Designing a minibinder against the ribosome-associated translation inhibitor RaiA

The target, RaiA from the Bacteroidota/Chlorobiota group: MDVQITARHFKARPELVEFAEEAVGRLSNIYDGIVNAKIILEIEAHNEGKIAEIILLVYHDQLFAKESGDDFEKCISTCIDKLERQLQKYKEKHHNVRGAREPNEVVLPDEEEL

The 89-residue starting binder: QRFLDRYQRRLSDDEFEEFLYWFYRRTYRPLKRFSEARGYGFFRGLDERNASFDRIYMAVLQLQREFGRAFERYFERYFERFLRERAAQ

Predicted complex (target, then binder):
């Protein structure tokens, strides 16, 4: 699983980065088909509220959680709880499907005029 | 990821963000319809006009992973068109 983390408009301390990466990494224990994860941490300029957003790519879907509050680690933990439930449901719907690659000869649609 | 890194190196961060939004707005409807017809939920919960940069970025990665070189050529055509349109401004 490839993990990316971005802190927007602030510098995340190494300890926070490690916490977030370890928390997301544990999701692989629930489902081994997570391809990518992106962790976005943000501080709201107006009220200094903290936002954690986590996006998981699995073969057939994007799983998503977002939480705001006054503590990043709590926001991250709540996102992980939400994603654990989504992964359980996804795993049950898609067990025995590890994602077949489409042939490179697929023709993708051009934009349509409205 | 290596696919998108080559485009990010050729543009500033702001220009790359502008390109992804520009790409998304033009391709959202046909790509959403195309992917859903094939049983994919890559665009589930994404709004046509208000999707975050990060959600778009991850959708592009997902399309590239599933459709490989076919998507890469498709994406490159839009990138080259984006550059041509900016040069004409």
């Amino acid at each position: 699983m490839d993990v990316q983390i971005t802190a927007r408009h602030f510098k995340a301390r190494p300890e926070l980065v490690e916490f977030a990466e370890e928390a997301v990494g544990r999701l692989s224990n629930i489902y081994d088909g997570i391809v990518n994860a992106k962790i976005i941490l943000e501080i709201e300029a107006h009220n200094e509220g903290k936002i954690a957003e986590i996006i998981l790519l699995v073969y057939h879907d994007q799983l998503f959680a977002k939480e705001s509050g006054d503590d990043f680690e709590k926001c991250i933990s709540t996102c992980i709880d939400k994603l654990e439930r989504q992964l359980q449901k996804y795993k049950e719907k898609h067990h025995n499907v590890r994602g077949a690659r489409e042939p490179n000869e697929v023709v993708l649609p051009d934009e349509e005029e409205l | 990821q290596r696919f998108l890194d080559r485009y990010q190196r050729r543009l500033s961060d702001d220009e790359f963000e502008e390109f992804l939004y520009w790409f998304y707005r033009r391709t959202y409807r046909p790509l959403k319809r195309f992917s859903e017809a094939r049983g994919y939920g890559f665009f589930r919960g994404l709004d046509e006009r208000n999707a975050s940069f990060d959600r778009i970025y991850m959708a592009v990665l997902q399309l590239q992973r599933e459709f490989g070189r076919a998507f890469e050529r498709y994406f490159e055509r839009y990138f080259e068109r984006f550059l041509r349109e900016r040069a004409a401004q």

The site spans the target's strands, a loop carrying Tyr59 and His60, and a tail rich in acidic and hydrophobic residues. All structures and binding effects here are computed, not measured. Each mutant is made from the working design, the best binder so far. At first this is the starting binder, whose position on the target is uncertain.

1. Would Glu66→Asp, in binder helix 3, make a stronger or a weaker candidate? Neither; predicted binding is about equal. The side chain shortens and keeps its charge, but neither version has reliable contacts.

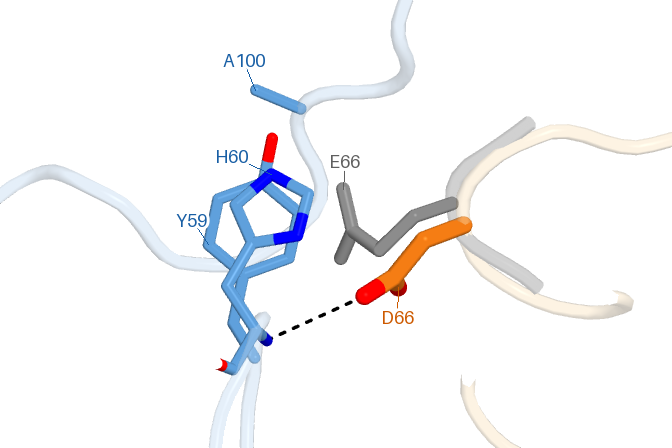
Glu66→Asp, with the old side chain gray, the new one orange, and target Tyr59, His60 and Ala100 blue. Here and below, any dashes link polar atoms that lie close in one sampled model; the text follows the consensus of the predictions, so the two can differ.

2. Does Ala70→Met, in helix 4, outperform the working design? No, it is predicted to be on par. The larger hydrophobic side chain leaves the binder's placement unsettled.

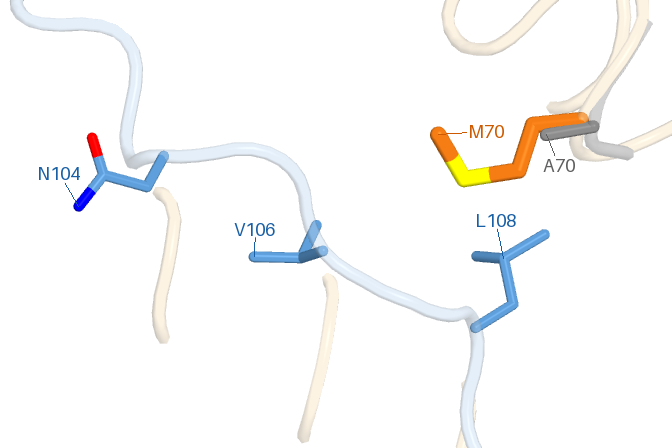
Ala70→Met with target Asn104, Val106 and Leu108.

3. What is the net effect of Asp54→Glu, in helix 3? A predicted loss in binding. No dependable contacts explain it, but since the charge is unchanged, length or shape may matter.

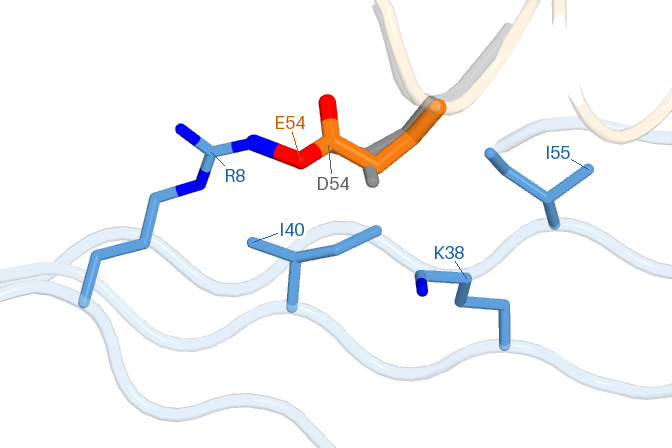
Asp54→Glu with target Arg8, Lys38, Ile40 and Ile55.

4. Would Arg44→Tyr, in a binder loop, bind more strongly or more weakly? More weakly, by prediction. Giving up a positive charge could be costly against an acidic target, though the contacts remain uncertain.

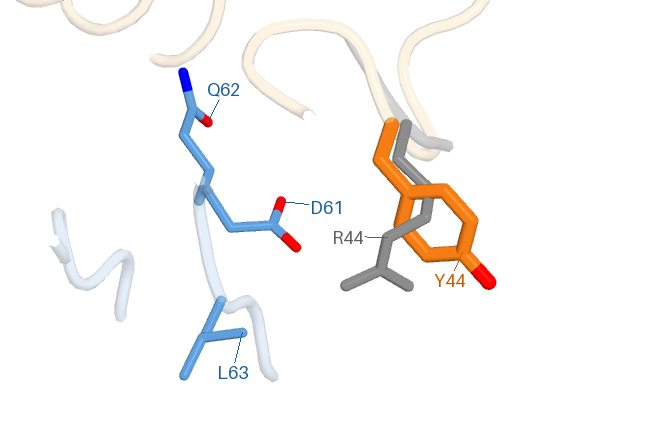
Arg44→Tyr with target Asp61, Gln62 and Leu63.

5. Does Asp54→Glu/Met58→Phe, both in helix 3, outperform the working design? No, it is predicted to underperform, again without a settled placement. Glu54 is already unfavorable alone, so the effect of Phe58 is unclear.

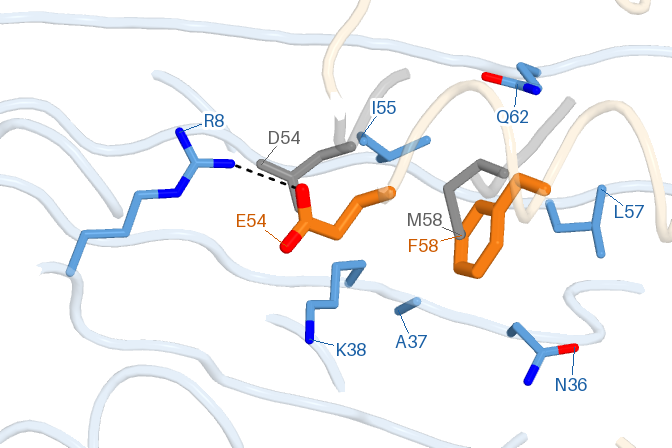
Asp54→Glu/Met58→Phe with target residues including Arg8, Lys38, Ile55 and Leu57.

6. What does Tyr57→Arg, in helix 3, do to binding? It brings a computed loss. A flexible cation may be a poor substitute for the ring, but there is no trustworthy structure to confirm this.

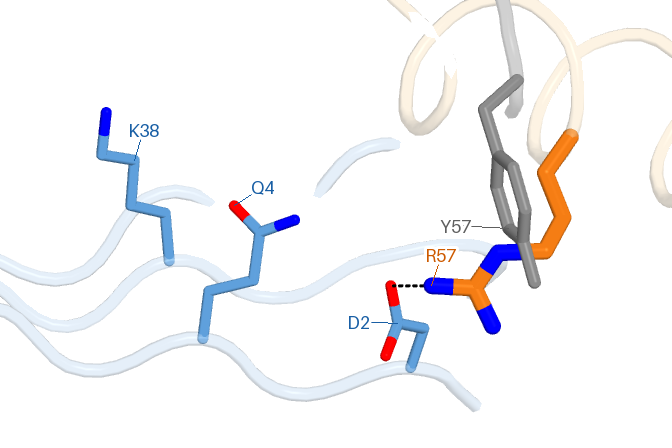
Tyr57→Arg with target Asp2, Gln4 and Lys38.

7. Would Arg38→Leu, in helix 2, be a stronger or a weaker candidate? Neither, as modelled. Trading charge for a hydrophobic side chain does not define where the binder sits.

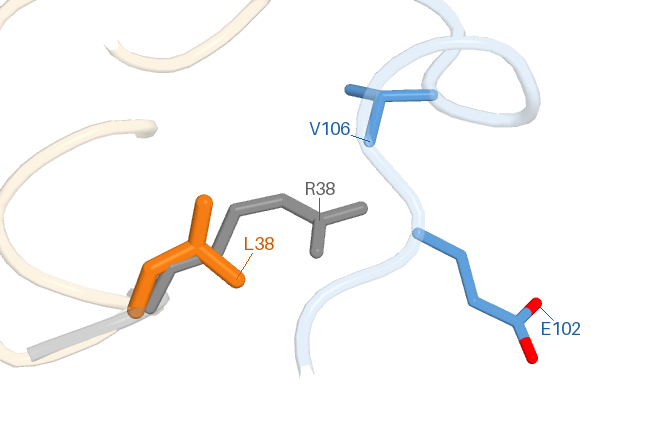
Arg38→Leu with target Glu102 and Val106.

8. Does Arg69→Gly, in helix 4, improve on the working design? No, expected binding is similar. The contacts are still unresolved, but this arginine seems to contribute little.

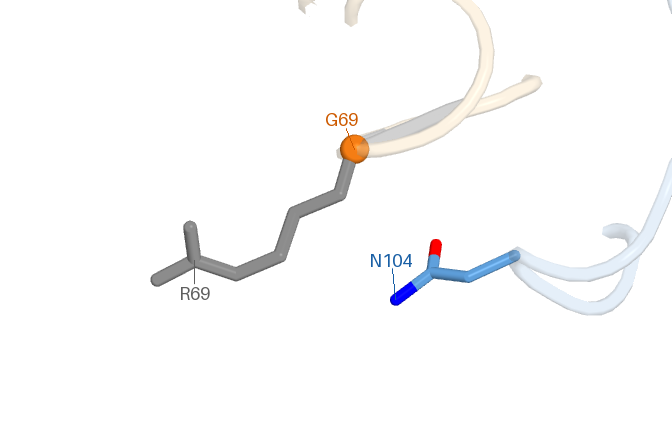
Arg69→Gly with target Asn104.

9. What is the net effect of Arg26→His, in helix 2? Essentially none is predicted. With a shorter, mostly neutral side chain here, the interface stays undefined.

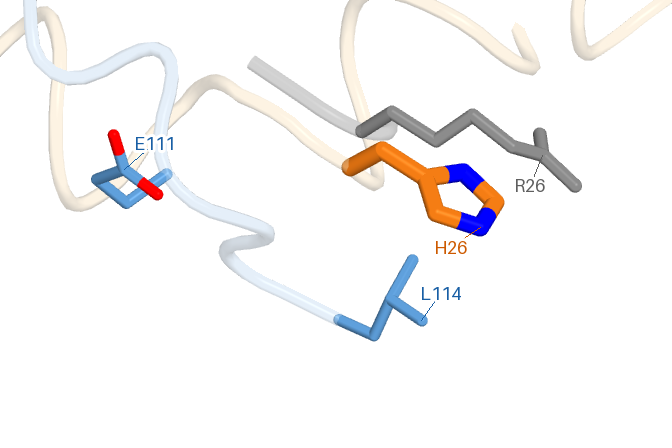
Arg26→His with target Glu111 and Leu114.

10. Would Phe53→Met, in helix 3, strengthen or weaken binding? It weakens predicted binding. Both residues are hydrophobic, so the ring's shape or rigidity may count, though no reliable contacts show how.

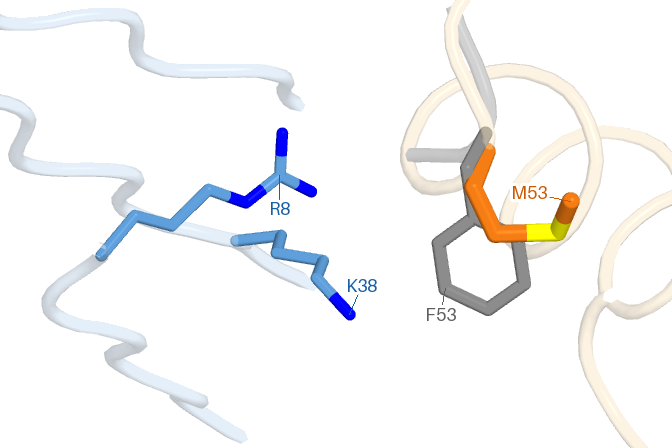
Phe53→Met with target Arg8 and Lys38.

11. Does Phe53→Tyr, at the same position, outperform the working design? No, it is computed to be on par, and its placement is also uncertain. Tyrosine keeps the ring that methionine lacks, which suggests an aromatic preference. The starting binder remains the working design.

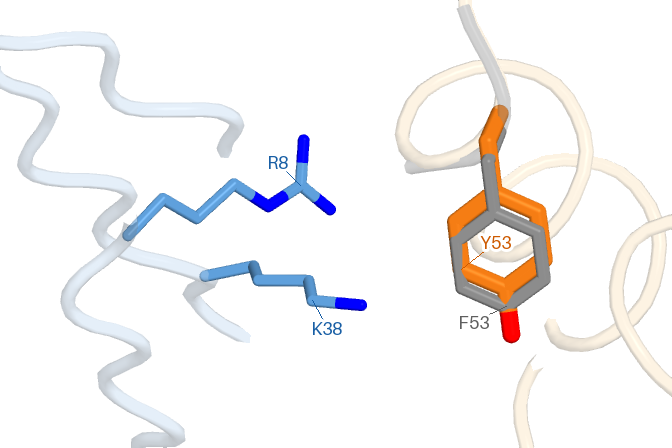
Phe53→Tyr with target Arg8 and Lys38.

12. What is the net effect of Arg65→Met, in helix 3, where the arginine has no assignable partner? A large predicted gain, and this mutant becomes the working design. The binder now has a defined position, with Met65 resting against target Val35, Leu57, Val58 and Tyr59. This hydrophobic patch probably accepts a flexible, nonpolar side chain far more readily than a charge, which is costly to bury.

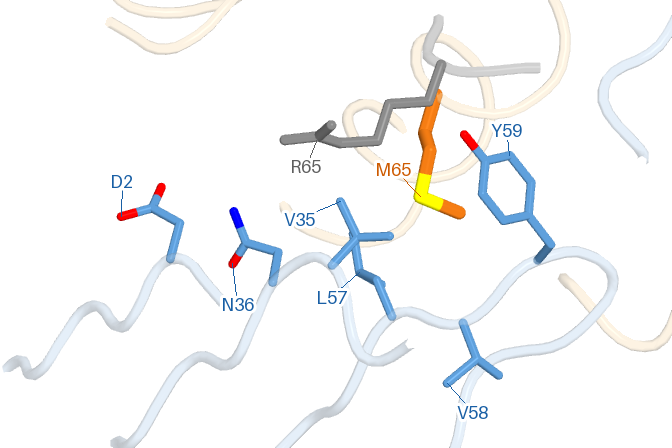
Arg65→Met with target residues including Val35, Leu57, Val58 and Tyr59.

13. Binder Tyr78, in helix 4, hydrogen-bonds to the backbone of target Glu111. Would Tyr78→Leu be stronger or weaker? Neither, by prediction, so it is not kept. Leu78 lies against Glu111, and binder Arg26 reaches target Leu114. Binder Pro30 loses target Asp110, while Met65 loses target Leu57 and Val58. These changes may roughly cancel.

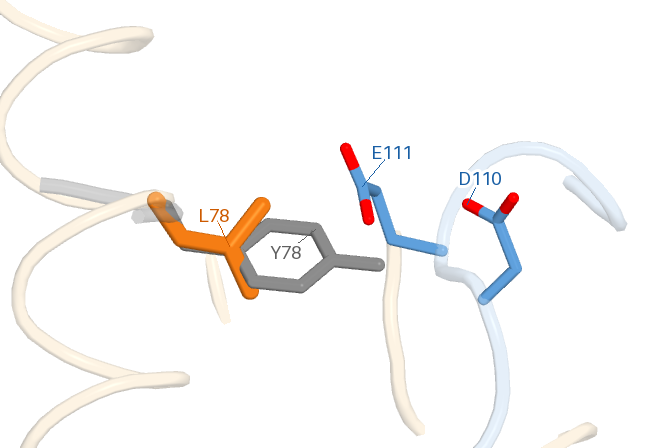
Tyr78→Leu with target Asp110 and Glu111.

14. Binder loop residue Tyr40 lies against target His60 and Glu102 and hydrogen-bonds to the latter, while Phe53 only grazes target Arg8. Does Tyr40→Asp/Phe53→Tyr outperform the working design? No, predicted binding falls, and the pair is dropped. Asp40 hydrogen-bonds to His60, and Tyr53 still grazes Arg8. Binder Phe67 gains target Val106, but binder Arg2 and Arg33 lose salt bridges to target Asp2 and Glu112, and binder Glu66 loses its hydrogen bond to His60. Since Tyr53 is tolerated in the starting binder, Asp40 is the likelier cause, perhaps by removing a ring and adding an acid near Glu102.

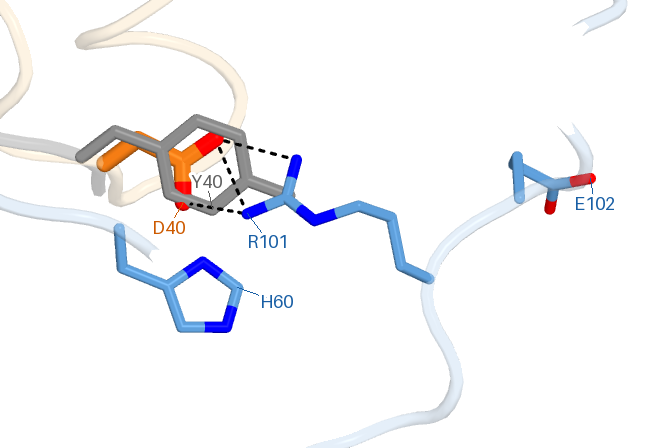
Tyr40→Asp with target His60, Arg101 and Glu102.

15. Binder loop residue Glu48 has no lasting target contact, while Tyr74, in helix 4, lies against target Leu108 and Pro109 and hydrogen-bonds to the Pro109 backbone. What is the net effect of Glu48→Arg/Tyr74→Arg? A predicted gain, and both mutations join the working design. Arg48 also lacks a steady partner, but Arg74 touches Leu108 and hydrogen-bonds to the backbones of both tail residues. Binder Met58 gains target Asn36 and Ala37, while binder Pro30, Arg33 and Phe34 lose target Asp110, Glu112 and Leu108, respectively. Backbone bonding and attraction to the acidic target could both help, so neither mutation can take sole credit.

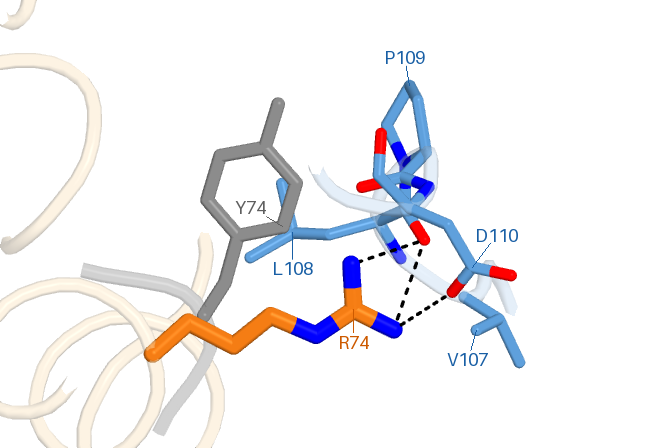
Tyr74→Arg with target Val107, Leu108, Pro109 and Asp110.

16. In helix 4, Ala70 makes no persistent target contact, while Arg74 holds the backbone of the target's tail. Would Ala70→Val/Arg74→Tyr be stronger or weaker? Weaker, as modelled, so the working design stands. Val70 meets target Asn104 and Leu108, Tyr74 resumes its earlier contacts, and the previous mutant's shifts elsewhere reverse. Because Arg48 is still present, this hints that Arg74 matters, although Val70 may carry its own penalty.

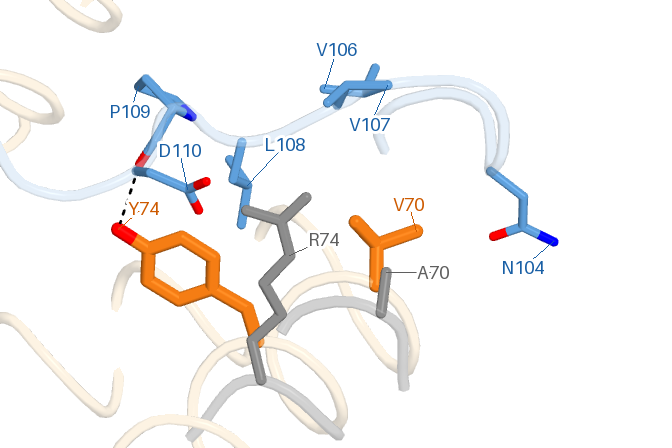
Ala70→Val/Arg74→Tyr with target residues including Asn104, Leu108 and Pro109.

17. Binder Ala59, in helix 3, just brushes target Gln62. Does Ala59→Leu outperform the working design? Yes, predicted binding improves, and the mutation is kept. Leu59 hardly touches Gln62 either, so its own contacts do not explain the gain. The effect may be indirect: the backbone of binder Met58 now hydrogen-bonds to Gln62, binder Phe34 meets target Val107, and binder Arg81 hydrogen-bonds to the backbone of target Glu111.

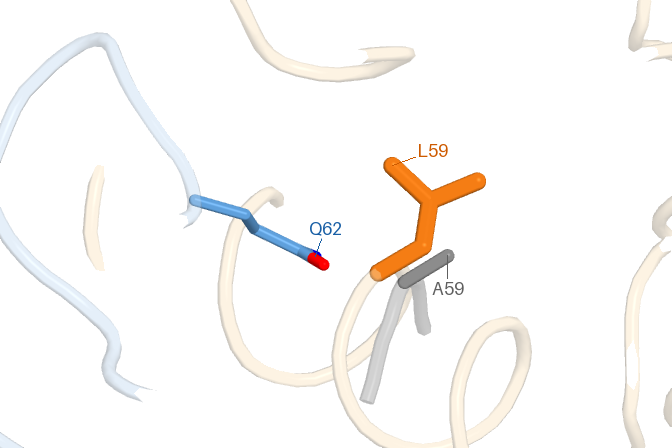
Ala59→Leu with target Gln62.

18. Binder Tyr40 rests on target His60 and hydrogen-bonds to target Glu102. What is the net effect of Tyr40→Phe? Essentially none is predicted, so tyrosine stays. Phe40 keeps the His60 contact without the hydrogen bond, suggesting that the ring matters more than its hydroxyl.

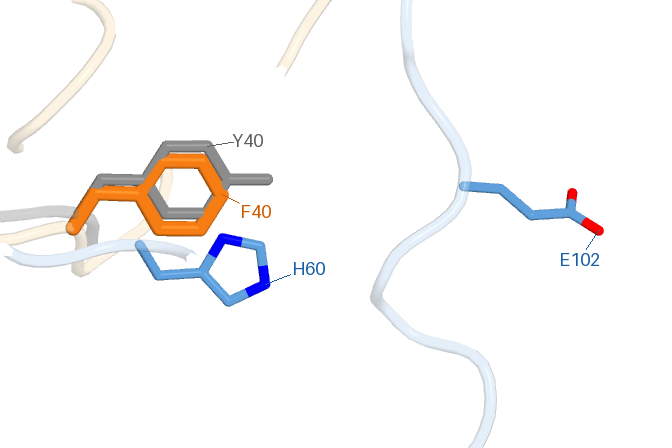
Tyr40→Phe with target His60 and Glu102.

The best design, Glu48→Arg/Ala59→Leu/Arg65→Met/Tyr74→Arg, is predicted to bind far better than the start: QRFLDRYQRRLSDDEFEEFLYWFYRRTYRPLKRFSEARGYGFFRGLDRRNASFDRIYMLVLQLQMEFGRAFERRFERYFERFLRERAAQ

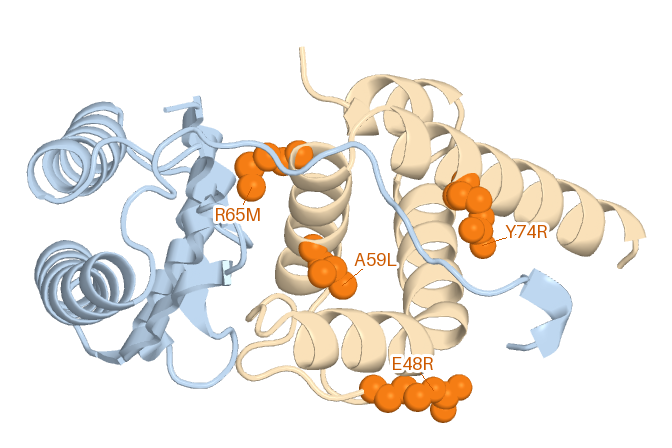
The final complex, with the target pale blue, the binder pale orange, and side chains that differ from the start as orange spheres.

What does this target want from a binder? Above all, the predictions favor nonpolar side chains over its hydrophobic strand surface. In the final model, binder Met65 covers target Val35 and Tyr59, and binder Met58 contacts a patch including target Ile55 and Leu57. Polar pairings surround them: binder Asp54 forms salt bridges with target Arg8 and Lys38, binder Arg44 pairs with target Asp61, and binder Tyr57 hydrogen-bonds to target Gln4. At target His60, either tyrosine or phenylalanine serves at binder position 40.

Along the tail, the predictions favor a mix of nonpolar and positive side chains. Binder Leu31, Phe34, Phe67 and Phe71 cover target Val106 through Leu108, while binder Arg38 and Arg81 pair with target Glu105 and Glu111. Arg74, favored together with Arg48, binds the tail's backbone, and Leu59 in helix 3 seems to help indirectly.

The predictions argue against arginine at binder position 65 or 57, a longer acid at 54, tyrosine at 44 and methionine at 53. Aspartate at 40 and the combination of Val70 with Tyr74 also look unfavorable, though that evidence comes only from double mutants.